Q: The target is a DUF1257 domain-containing protein from Cyanobacteriota: MSHLSILPTAYTRADLLETALQHEGFDVAKSAVMAPFNGKSHLVDLLANLPDGSPSLGWGLGSDGVITMVGDLQRLARHQSLEARLQRVARRYALLAALESMDCFGSSATMIIESF

The starting binder is a nanobody: QVQLVESGGGLVQAGGSLRLSCAASGYTISNYPMGWFRQAPGKEREGVAAMNFDFGITLYADSVKGRFTISRDKGKNTVYLQMDSLKPEDTATYYCAAGPFSRRYMSRLQWGQGTQVTVSS

Modelled complex:
């Protein structure tokens, strides 16, 4: 028996997250209802799907401006390829944010990507 | 209530160093881009250094690359700007900022009050 969980994220820009999801192959709908396999429906600000049968993912804006992820943790745990794709989404989001921020740097700026 | 408080500015001779601090209160700095801007008299405010600490990407204005370093102390909820090899053209009011850095959102950023840096020749 599974249901939707709400998990914290580091995202604060829904527009950039939407773009990053689309760049990684998700079909993205805004202001949508997430219909879980088993459980109560949940309203989300972004709903993302892949055509390969992976479980749906949702994101919602909190009152503090930080985005939370909504998903079925049991189904997500079974899809290792989805985890790797979400890591690529995060890297793409960060790059989009950095590129947008370069507009604030006058004539030119240098981006440094820290290794982990 | 979110507040950003800069400190560490002052008068220094060319070639010298200063370390600016930006203490944040009322929120955790790890979720937002943080950065430093500066404004010289008669000029527009421009970005100096910025970082989203959770994603590991740092930006520097080319004019300060290699001389300035942005960093943080998560335990003190504080962002730093280490400024080395200072030049007279670095003279400006330096501001800490938090939020989405873009020209569209400049008025919505959380800004500190600024700290003056003056570099004499």
């Amino acid at each position: 028996m599974s249901h939707l969980s709400i998990l914290p994220t580091a995202y604060t820009r829904a527009d950039l997250l939407e773009t990053a999801l689309q760049h990684e192959g998700f079909d993205v709908a805004k202001s949508a209802v997430m219909a879980p396999f088993n459980g109560k429906s949940h309203l989300v600000d972004l709903l993302a799907n892949l055509p390969d049968g992976s479980p749906s993912l949702g994101w919602g804006l909190g009152s503090d401006g930080v985005i939370t992820m909504v998903g079925d943790l049991q189904r997500l745990a079974r899809h290792q390829s989805l985890e790797a794709r979400l890591q690529r989404v995060a890297r793409r989001y960060a790059l989009l944010a950095a590129l947008e921020s370069m507009d604030c740097f006058g004539s030119s700026a240098t981006m440094i990507i820290e290794s982990f | 209530q979110v507040q950003l408080v800069e400190s560490g500015g002052g008068l220094v001779q060319a070639g010298g160093s200063l370390r600016l601090s930006c203490a944040a209160s009322g929120y955790t700095i790890s979720n937002y881009p943080m950065g430093w801007f500066r404004q010289a008299p008669g000029k527009e405010r421009e970005g100096v250094a910025a970082m989203n600490f959770d994603f590991g990407i740092t930006l520097y204005a080319d004019s300060v690359k290699g001389r300035f370093t942005i960093s943080r102390d998560k335990g003190k909820n504080t962002v730093y700007l280490q400024m080395d090899s200072l030049k007279p053209e670095d003279t400006a009011t330096y501001y800490c900022a938090a939020g989405p850095f873009s020209r569209r959102y400049m008025s919505r950023l959380q800004w500190g009050q600024g700290t003056q840096v003056t570099v004499s020749s």

A: All structures and outcomes here are computed predictions, with no experimental check.

Q: Numbering each chain sequentially, the first mutant is F101R in CDR3, where the binder's Phe101 touches the target's Ser101 and hydrogen-bonds to it through the backbone. For binding, is this an improvement or a regression?

A: A large predicted regression, so the starting design remains the baseline. No reliable pose emerges, but a charged side chain may be unwelcome against this target helix.

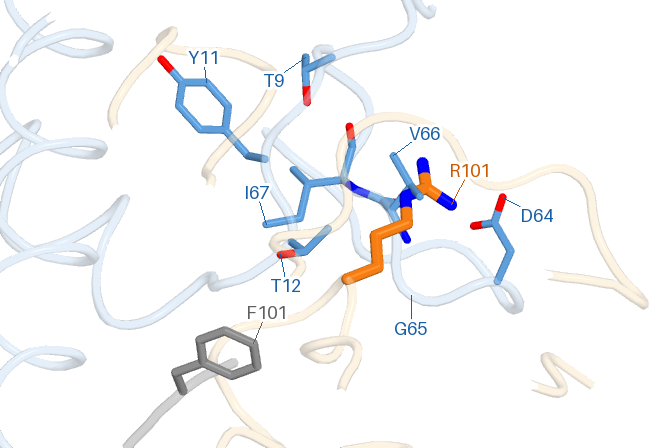
F101R laid onto the earlier pose near target Tyr11, Thr12 and Val66, with the old side chain gray, the new one orange and target residues blue. The close-ups each come from a single predicted structure, whose polar contacts are dashed; the discussion ignores those that don't recur across predictions.

Q: Binder Thr58 pairs its backbone with target Ile112, Phe101 meets target Ser101, and Arg104 has no steady partner. Briefly: T58R+F101Y+R104K and binding?

A: No predicted effect, and the baseline stays. Arg58 adds a salt bridge to target Glu114, and Tyr101 still meets target Ser101. Target Cys104 gains contact with binder Met106 but loses a backbone bond to binder Gly47, so the changes may cancel.

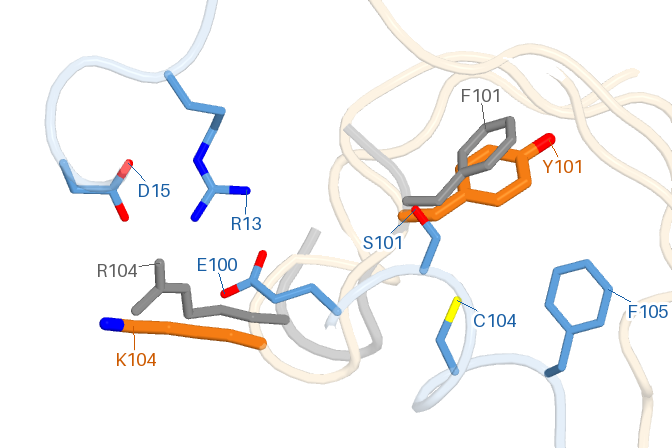
F101Y+R104K with target Arg13, Glu100, Ser101 and Cys104.

Q: Leu59 in CDR2 nestles among target Ala98, Ser101, Met102, Phe105 and Met111. What's the binding verdict on L59N?

A: Unfavorable: much weaker predicted binding. The mutant finds no dependable placement, probably because polar asparagine cannot replace leucine in this largely hydrophobic patch between helix and strand.

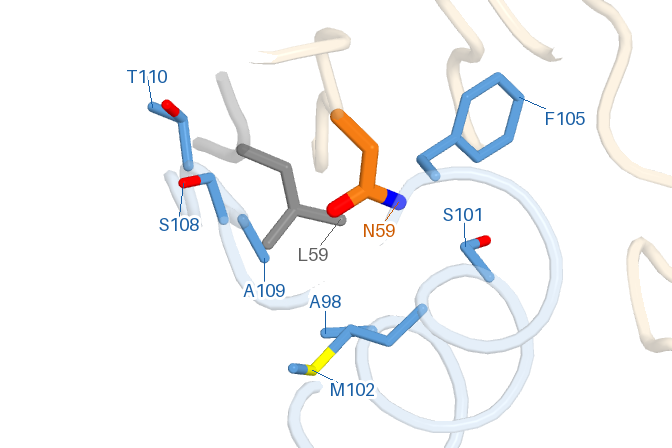
L59N with target Ala98, Ser101, Met102 and Phe105.

Q: F55Y+L59S+F101L replaces that same leucine and Phe101, plus CDR2's Phe55, which touches target Ala10, Tyr11, Ala90, Tyr93 and Ala94. What's it likely to do to binding?

A: Likely diminish it sharply, with no convincing complex predicted. Losing Leu59 is a plausible cause given L59N, but this mutant cannot separate the substitutions.

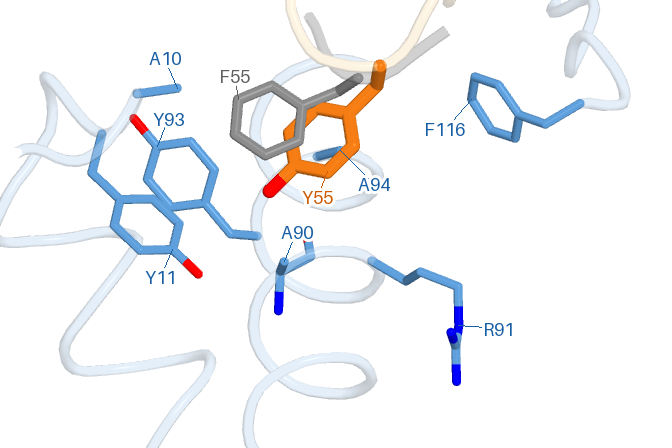
F55Y laid onto the earlier pose, with target Ala10, Tyr11, Tyr93 and Ala94.

Q: Thr58 in CDR2 holds target Ile112 by a backbone hydrogen bond. Is T58V an improvement or a regression over the baseline?

A: Neither; it is predicted to perform on par and is not kept. Val58 retains the bond and touches target Glu114, while binder Ile57 reaches target Phe116. With arginine also tolerated, the backbone seems to matter most here.

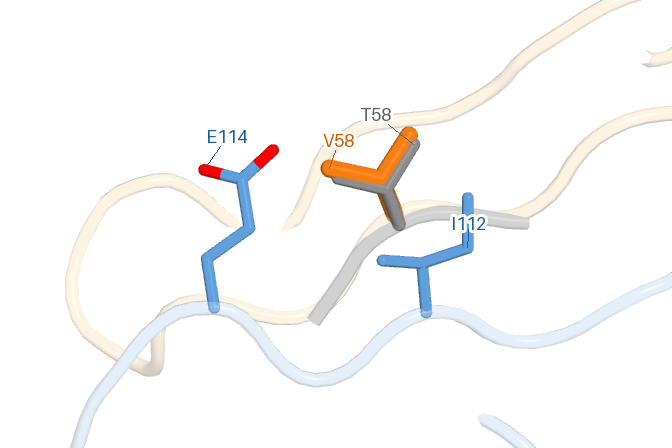
T58V with target Ile112 and Glu114.

Q: Back to the binder's Phe101, resting against target Ser101. Briefly: F101I and binding?

A: The prediction is that it improves it, so F101I joins the baseline. Ile101 still touches target Ser101 and hydrogen-bonds to it through its own backbone, though the backbone-to-backbone bond goes. Binder Ile57 gains target Phe116, as it does without benefit in T58V. A compact hydrophobic side chain may sit more easily against the helix, but the contacts don't settle it.

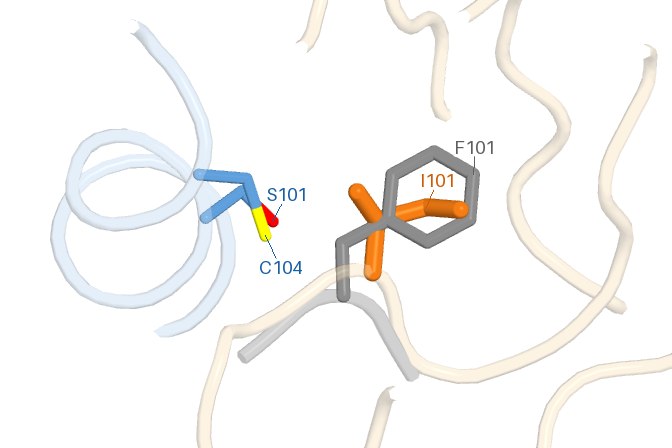
F101I with target Ser101 and Cys104.

Q: Tyr32 in CDR1 touches target Thr12 and hydrogen-bonds to the backbone of target Asp64. What's the binding verdict on Y32K?

A: Indifferent: no real change is predicted, and the baseline keeps tyrosine. Lys32 preserves the Asp64 bond and gives up Thr12, suggesting that the ring's contact contributes little.

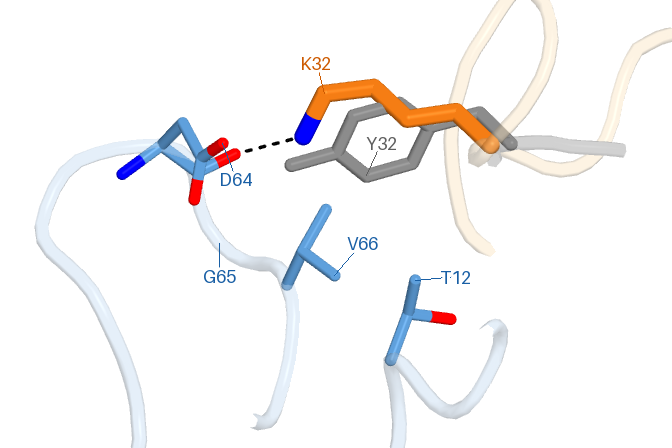
Y32K with target Thr12, Asp64 and Val66.

Q: In this baseline, CDR3's Arg104 lies near another positive residue, target Arg13. What's R104K likely to do to binding?

A: Likely nothing, according to the prediction, so it is set aside. Lys104 only grazes target Asp103. It keeps the positive charge and apparently finds no useful new interaction.

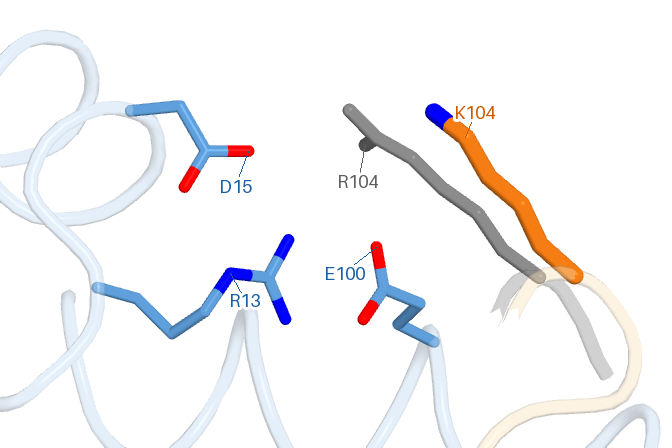
R104K with target Arg13, Asp15 and Glu100.

Q: Pro100 in CDR3 just brushes target Arg13. Is P100R an improvement or a regression for binding?

A: Neither; it is modelled on par, and proline stays. Arg100 forms a salt bridge with target Glu100 but also lies against the like-charged Arg13, while binder Ile57 loses target Ala98 and Phe116. Those costs may offset the bridge.

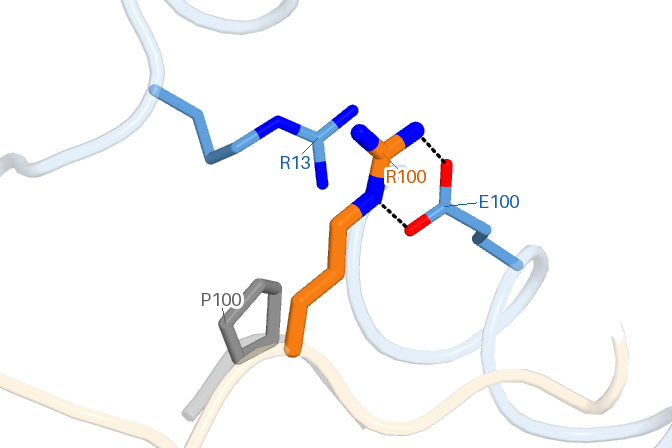
P100R with target Arg13 and Glu100.

Q: Ile57 in CDR2 contacts target Ala94, Leu95, Ala98, Met111 and Phe116. Briefly: I57G and binding?

A: It severely impairs predicted binding, leaving no trustworthy pose. Glycine presumably empties a hydrophobic space between the target's helix and strand, and may also loosen the binder segment that pairs with that strand.

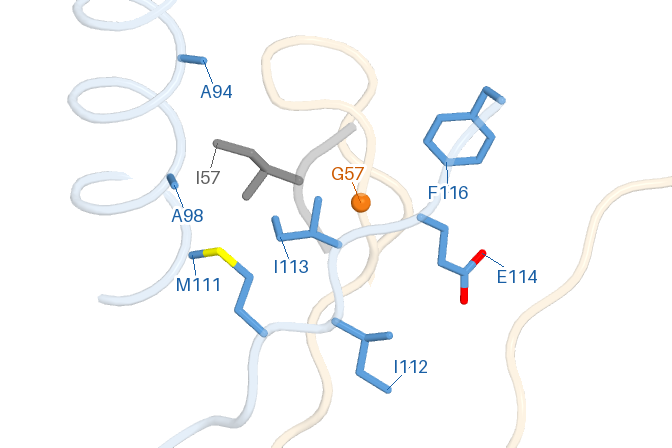
I57G with target Ala94, Ala98, Met111 and Phe116.

Q: Asn52, also in CDR2, makes no lasting contact with the target. What's the binding verdict on N52Y?

A: Favorable: stronger predicted binding, and N52Y joins F101I in the baseline. Tyr52 lies on target Ala97 and Ala98 and hydrogen-bonds to target Ser101. Binder Phe53 gains target Tyr93 and Ala94, and Phe55 gains target Arg91, although binder Asn31, Tyr32 and Asp54 lose contacts. The small alanines probably leave room for a ring to cover helix surface that asparagine cannot reach.

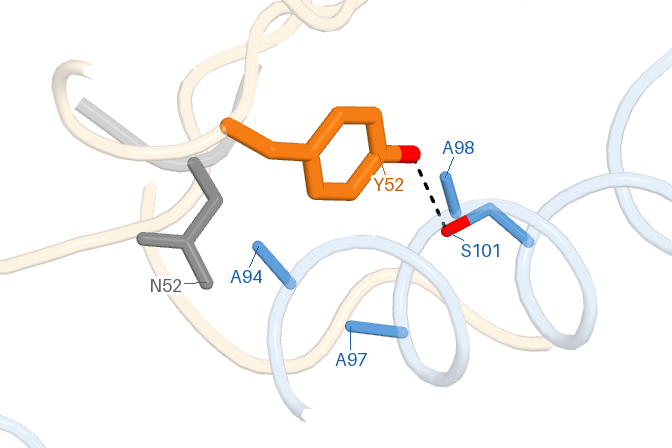
N52Y with target Ala94, Ala97, Ala98 and Ser101.

Q: Y52F+F53L+R103N changes those helix-facing binder residues, Tyr52 and Phe53, along with CDR3's Arg103, which touches and hydrogen-bonds to target Asp103. What's it likely to do to binding?

A: Likely diminish it, the prediction says. Phe52 stays on the helix without the hydrogen bond to target Ser101, and Leu53 keeps target Tyr93 but loses Ala94. Asn103 retains the Asp103 bonds and adds target Cys104. The missing hydroxyl or the smaller residue at 53 could be responsible, but neither is isolated.

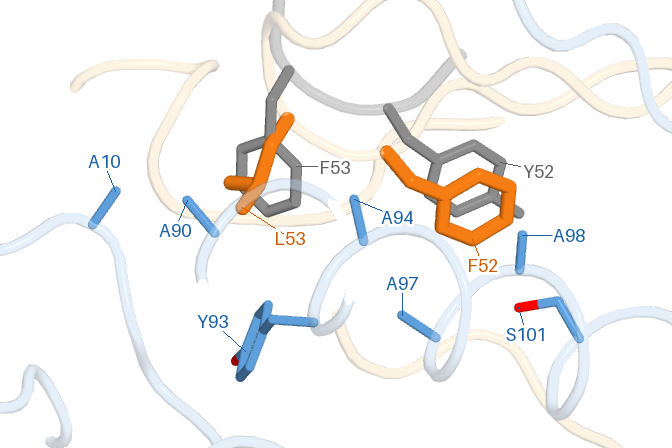
Y52F+F53L with target Tyr93, Ala94, Ala97, Ala98 and Ser101.

Q: The binder's Ile101 leans on target Ser101 and bonds to it through its backbone. Is I101Y an improvement or a regression over the baseline?

A: A large regression in predicted binding. Tyr101 keeps those contacts, but binder Phe53 loses target Tyr93 and Ala94, and Phe55 loses target Arg91, despite gains at binder Tyr32 and Tyr52. The ring may shift how the nanobody sits. Tyrosine's earlier neutral showing comes in a combination where it replaces another ring, which fits a preference for isoleucine over either aromatic.

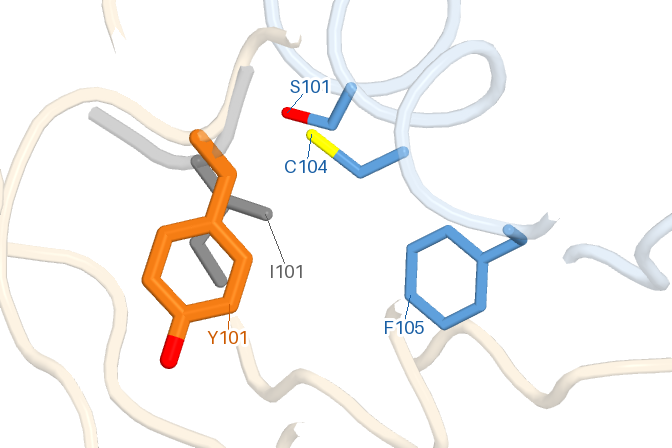
I101Y with target Ser101, Cys104 and Phe105.

Q: In the current baseline, Tyr32 and Met34 in CDR1 and Asp54 in CDR2 all lack steady target contacts. Briefly: Y32K+M34I+D54S and binding?

A: It improves predicted binding, and all three enter the baseline. Lys32 bonds to the backbone of target Asp64 and, like binder Asn31, touches target Val66. Ser54 skims target Ala10, while Ile34 has no steady partner. Binder Tyr52 gains a bond to the backbone of target Ala97, Phe55 takes over Ala10 from Asn31, and Phe53 loses its helix contacts. Y32K alone is neutral on an earlier baseline, so no single substitution earns the credit.

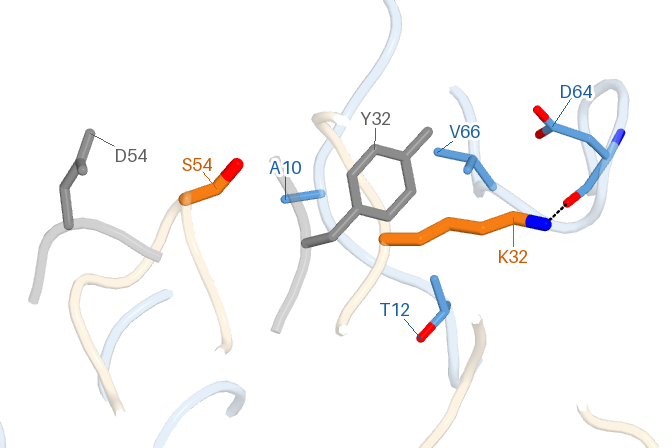
Y32K+D54S with target Ala10, Thr12, Asp64 and Val66.

Q: Binder Ile57 touches target Ala94, Ala98, Met111 and Phe116. In CDR3, Arg103 bonds to target Asp103, and Arg104 now forms a salt bridge with target Asp15 near Arg13. What's the binding verdict on I57E+R103L+R104K?

A: Unfavorable: far weaker computed binding. Glu57 keeps only Ala94, and binder Phe55 loses target Tyr11 and Tyr93. Leu103 retains its backbone bond to Asp103, while Lys104 loses the salt bridge. A charge in Ile57's hydrophobic site is the leading suspect, given the sensitivity to I57G, though the other substitutions may contribute.

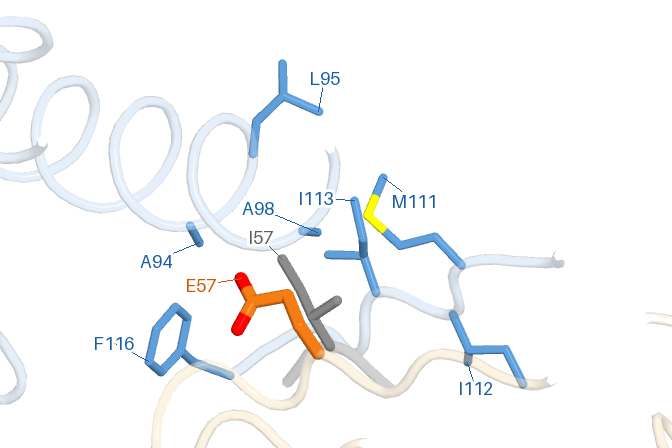
I57E with target Ala94, Ala98, Met111 and Phe116.

Q: Phe55 in CDR2 spans the target's loop at Ala10 and Tyr11 and its helix at Tyr93 and Ala94. What's F55Y alone likely to do to binding?

A: It is expected to diminish it greatly. Tyr55 touches only target Ala90 and Ala94, and CDR1 lets go of target Asp64 and Val66. The added hydroxyl probably lacks room or a polar partner, displacing the ring and the neighboring loop.

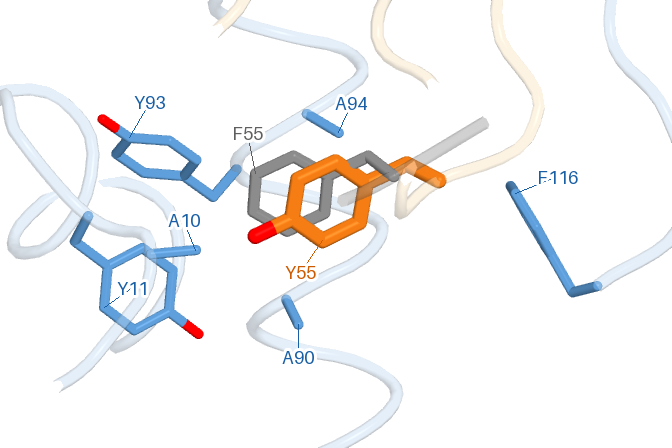
F55Y with target Ala10, Tyr11, Ala90, Tyr93 and Ala94.

Q: CDR1's Thr28 has no stable target contact, while in CDR3 Arg103 holds target Asp103 and Tyr105 rests on target Arg13. Is T28K+R103K+Y105E an improvement or a regression?

A: Neither; predicted binding is on par, and the baseline stands. Lys28 finds no partner, Lys103 keeps the backbone bond to Asp103, and Glu105 forms a salt bridge with Arg13. Binder Ala50 and Arg108 also gain contacts. The new charge pair may only repay the cost of shedding water.

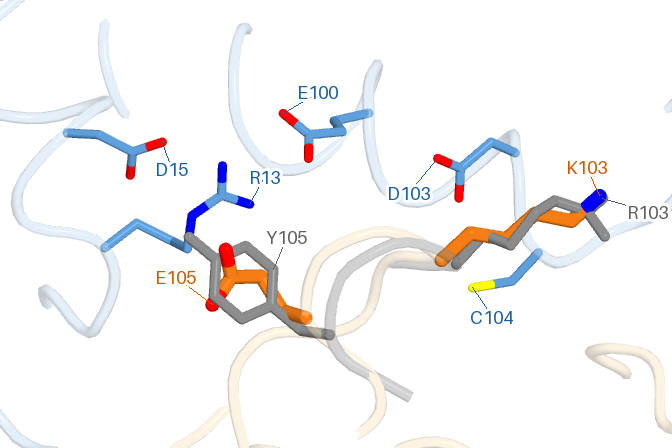
R103K+Y105E with target Arg13, Asp15 and Asp103.

Q: The binder's Tyr105 therefore still rests on target Arg13. Briefly: Y105N and binding?

A: No effect is predicted, and it is not carried forward. Asn105 hardly reaches Arg13, which suggests that the ring's contact is dispensable.

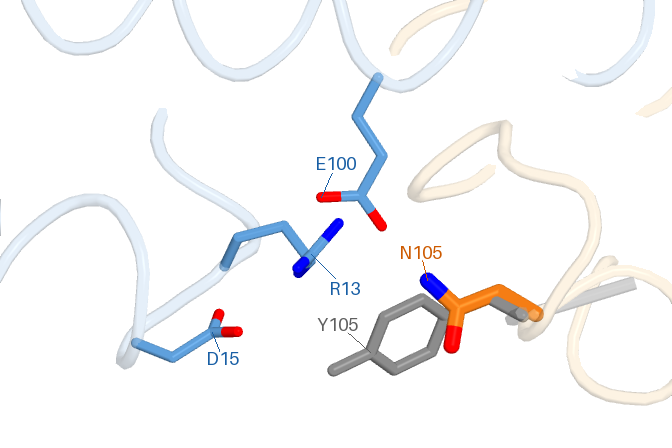
Y105N with target Arg13, Asp15 and Glu100.

Q: Asn31 in CDR1 hydrogen-bonds to the backbone of target Thr9 and touches target Val66. What's the binding verdict on N31V?

A: Indifferent: no real change in modelled binding, so asparagine stays. Val31 keeps the Val66 contact without the hydrogen bond, which therefore seems to add little.

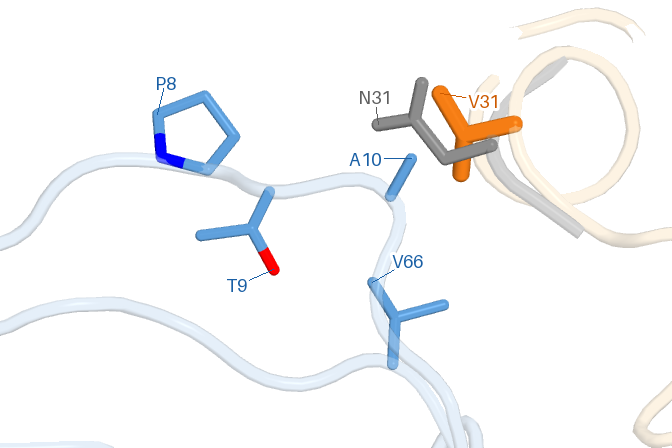
N31V with target Pro8, Thr9, Ala10 and Val66.

Q: Which design comes out best overall?

A: The one carrying Y32K+M34I+N52Y+D54S+F101I, which has a confidently modelled interface and is predicted to bind far better than the start: QVQLVESGGGLVQAGGSLRLSCAASGYTISNKPIGWFRQAPGKEREGVAAMYFSFGITLYADSVKGRFTISRDKGKNTVYLQMDSLKPEDTATYYCAAGPISRRYMSRLQWGQGTQVTVSS

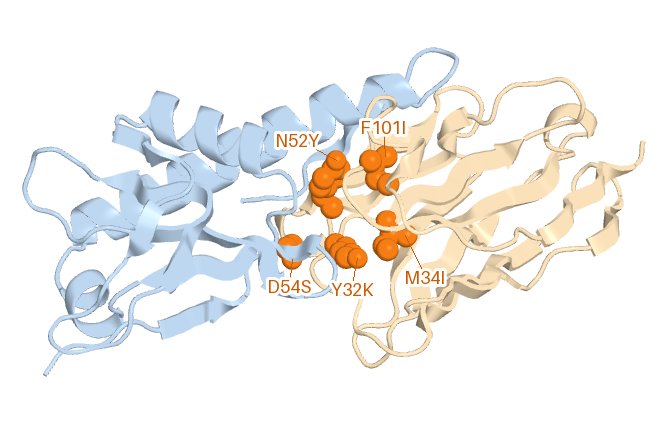
The whole final complex, with the target pale blue, the binder pale orange and side chains that differ from the start as orange spheres.

Q: What does this target want from a binder?

A: The predictions favor an interface built around CDR2 and the adjoining framework. Binder Gly56, Thr58, Tyr60 and Asp62 pair their backbones with target Glu114, Ile112, Thr110 and Ser108, along a strand and its flanks. Beside them, the binder's hydrophobic Phe55, Ile57 and Leu59 fill the spaces along the target's helix. That helix also favors tyrosine at binder position 52, covering target Ala97 and Ala98 and bonding to Ser101, and isoleucine at binder position 101.

Lys32, Ile34 and Ser54 in the binder are favored as a group. Its positions 28, 31, 58, 100 and 103 to 105 tolerate some change, but new salt bridges there bring no evident gain. The predictions argue against glycine or a charge at 57, small polar residues at 59, a hydroxyl on the ring at 55, and arginine or an aromatic ring in place of Ile101.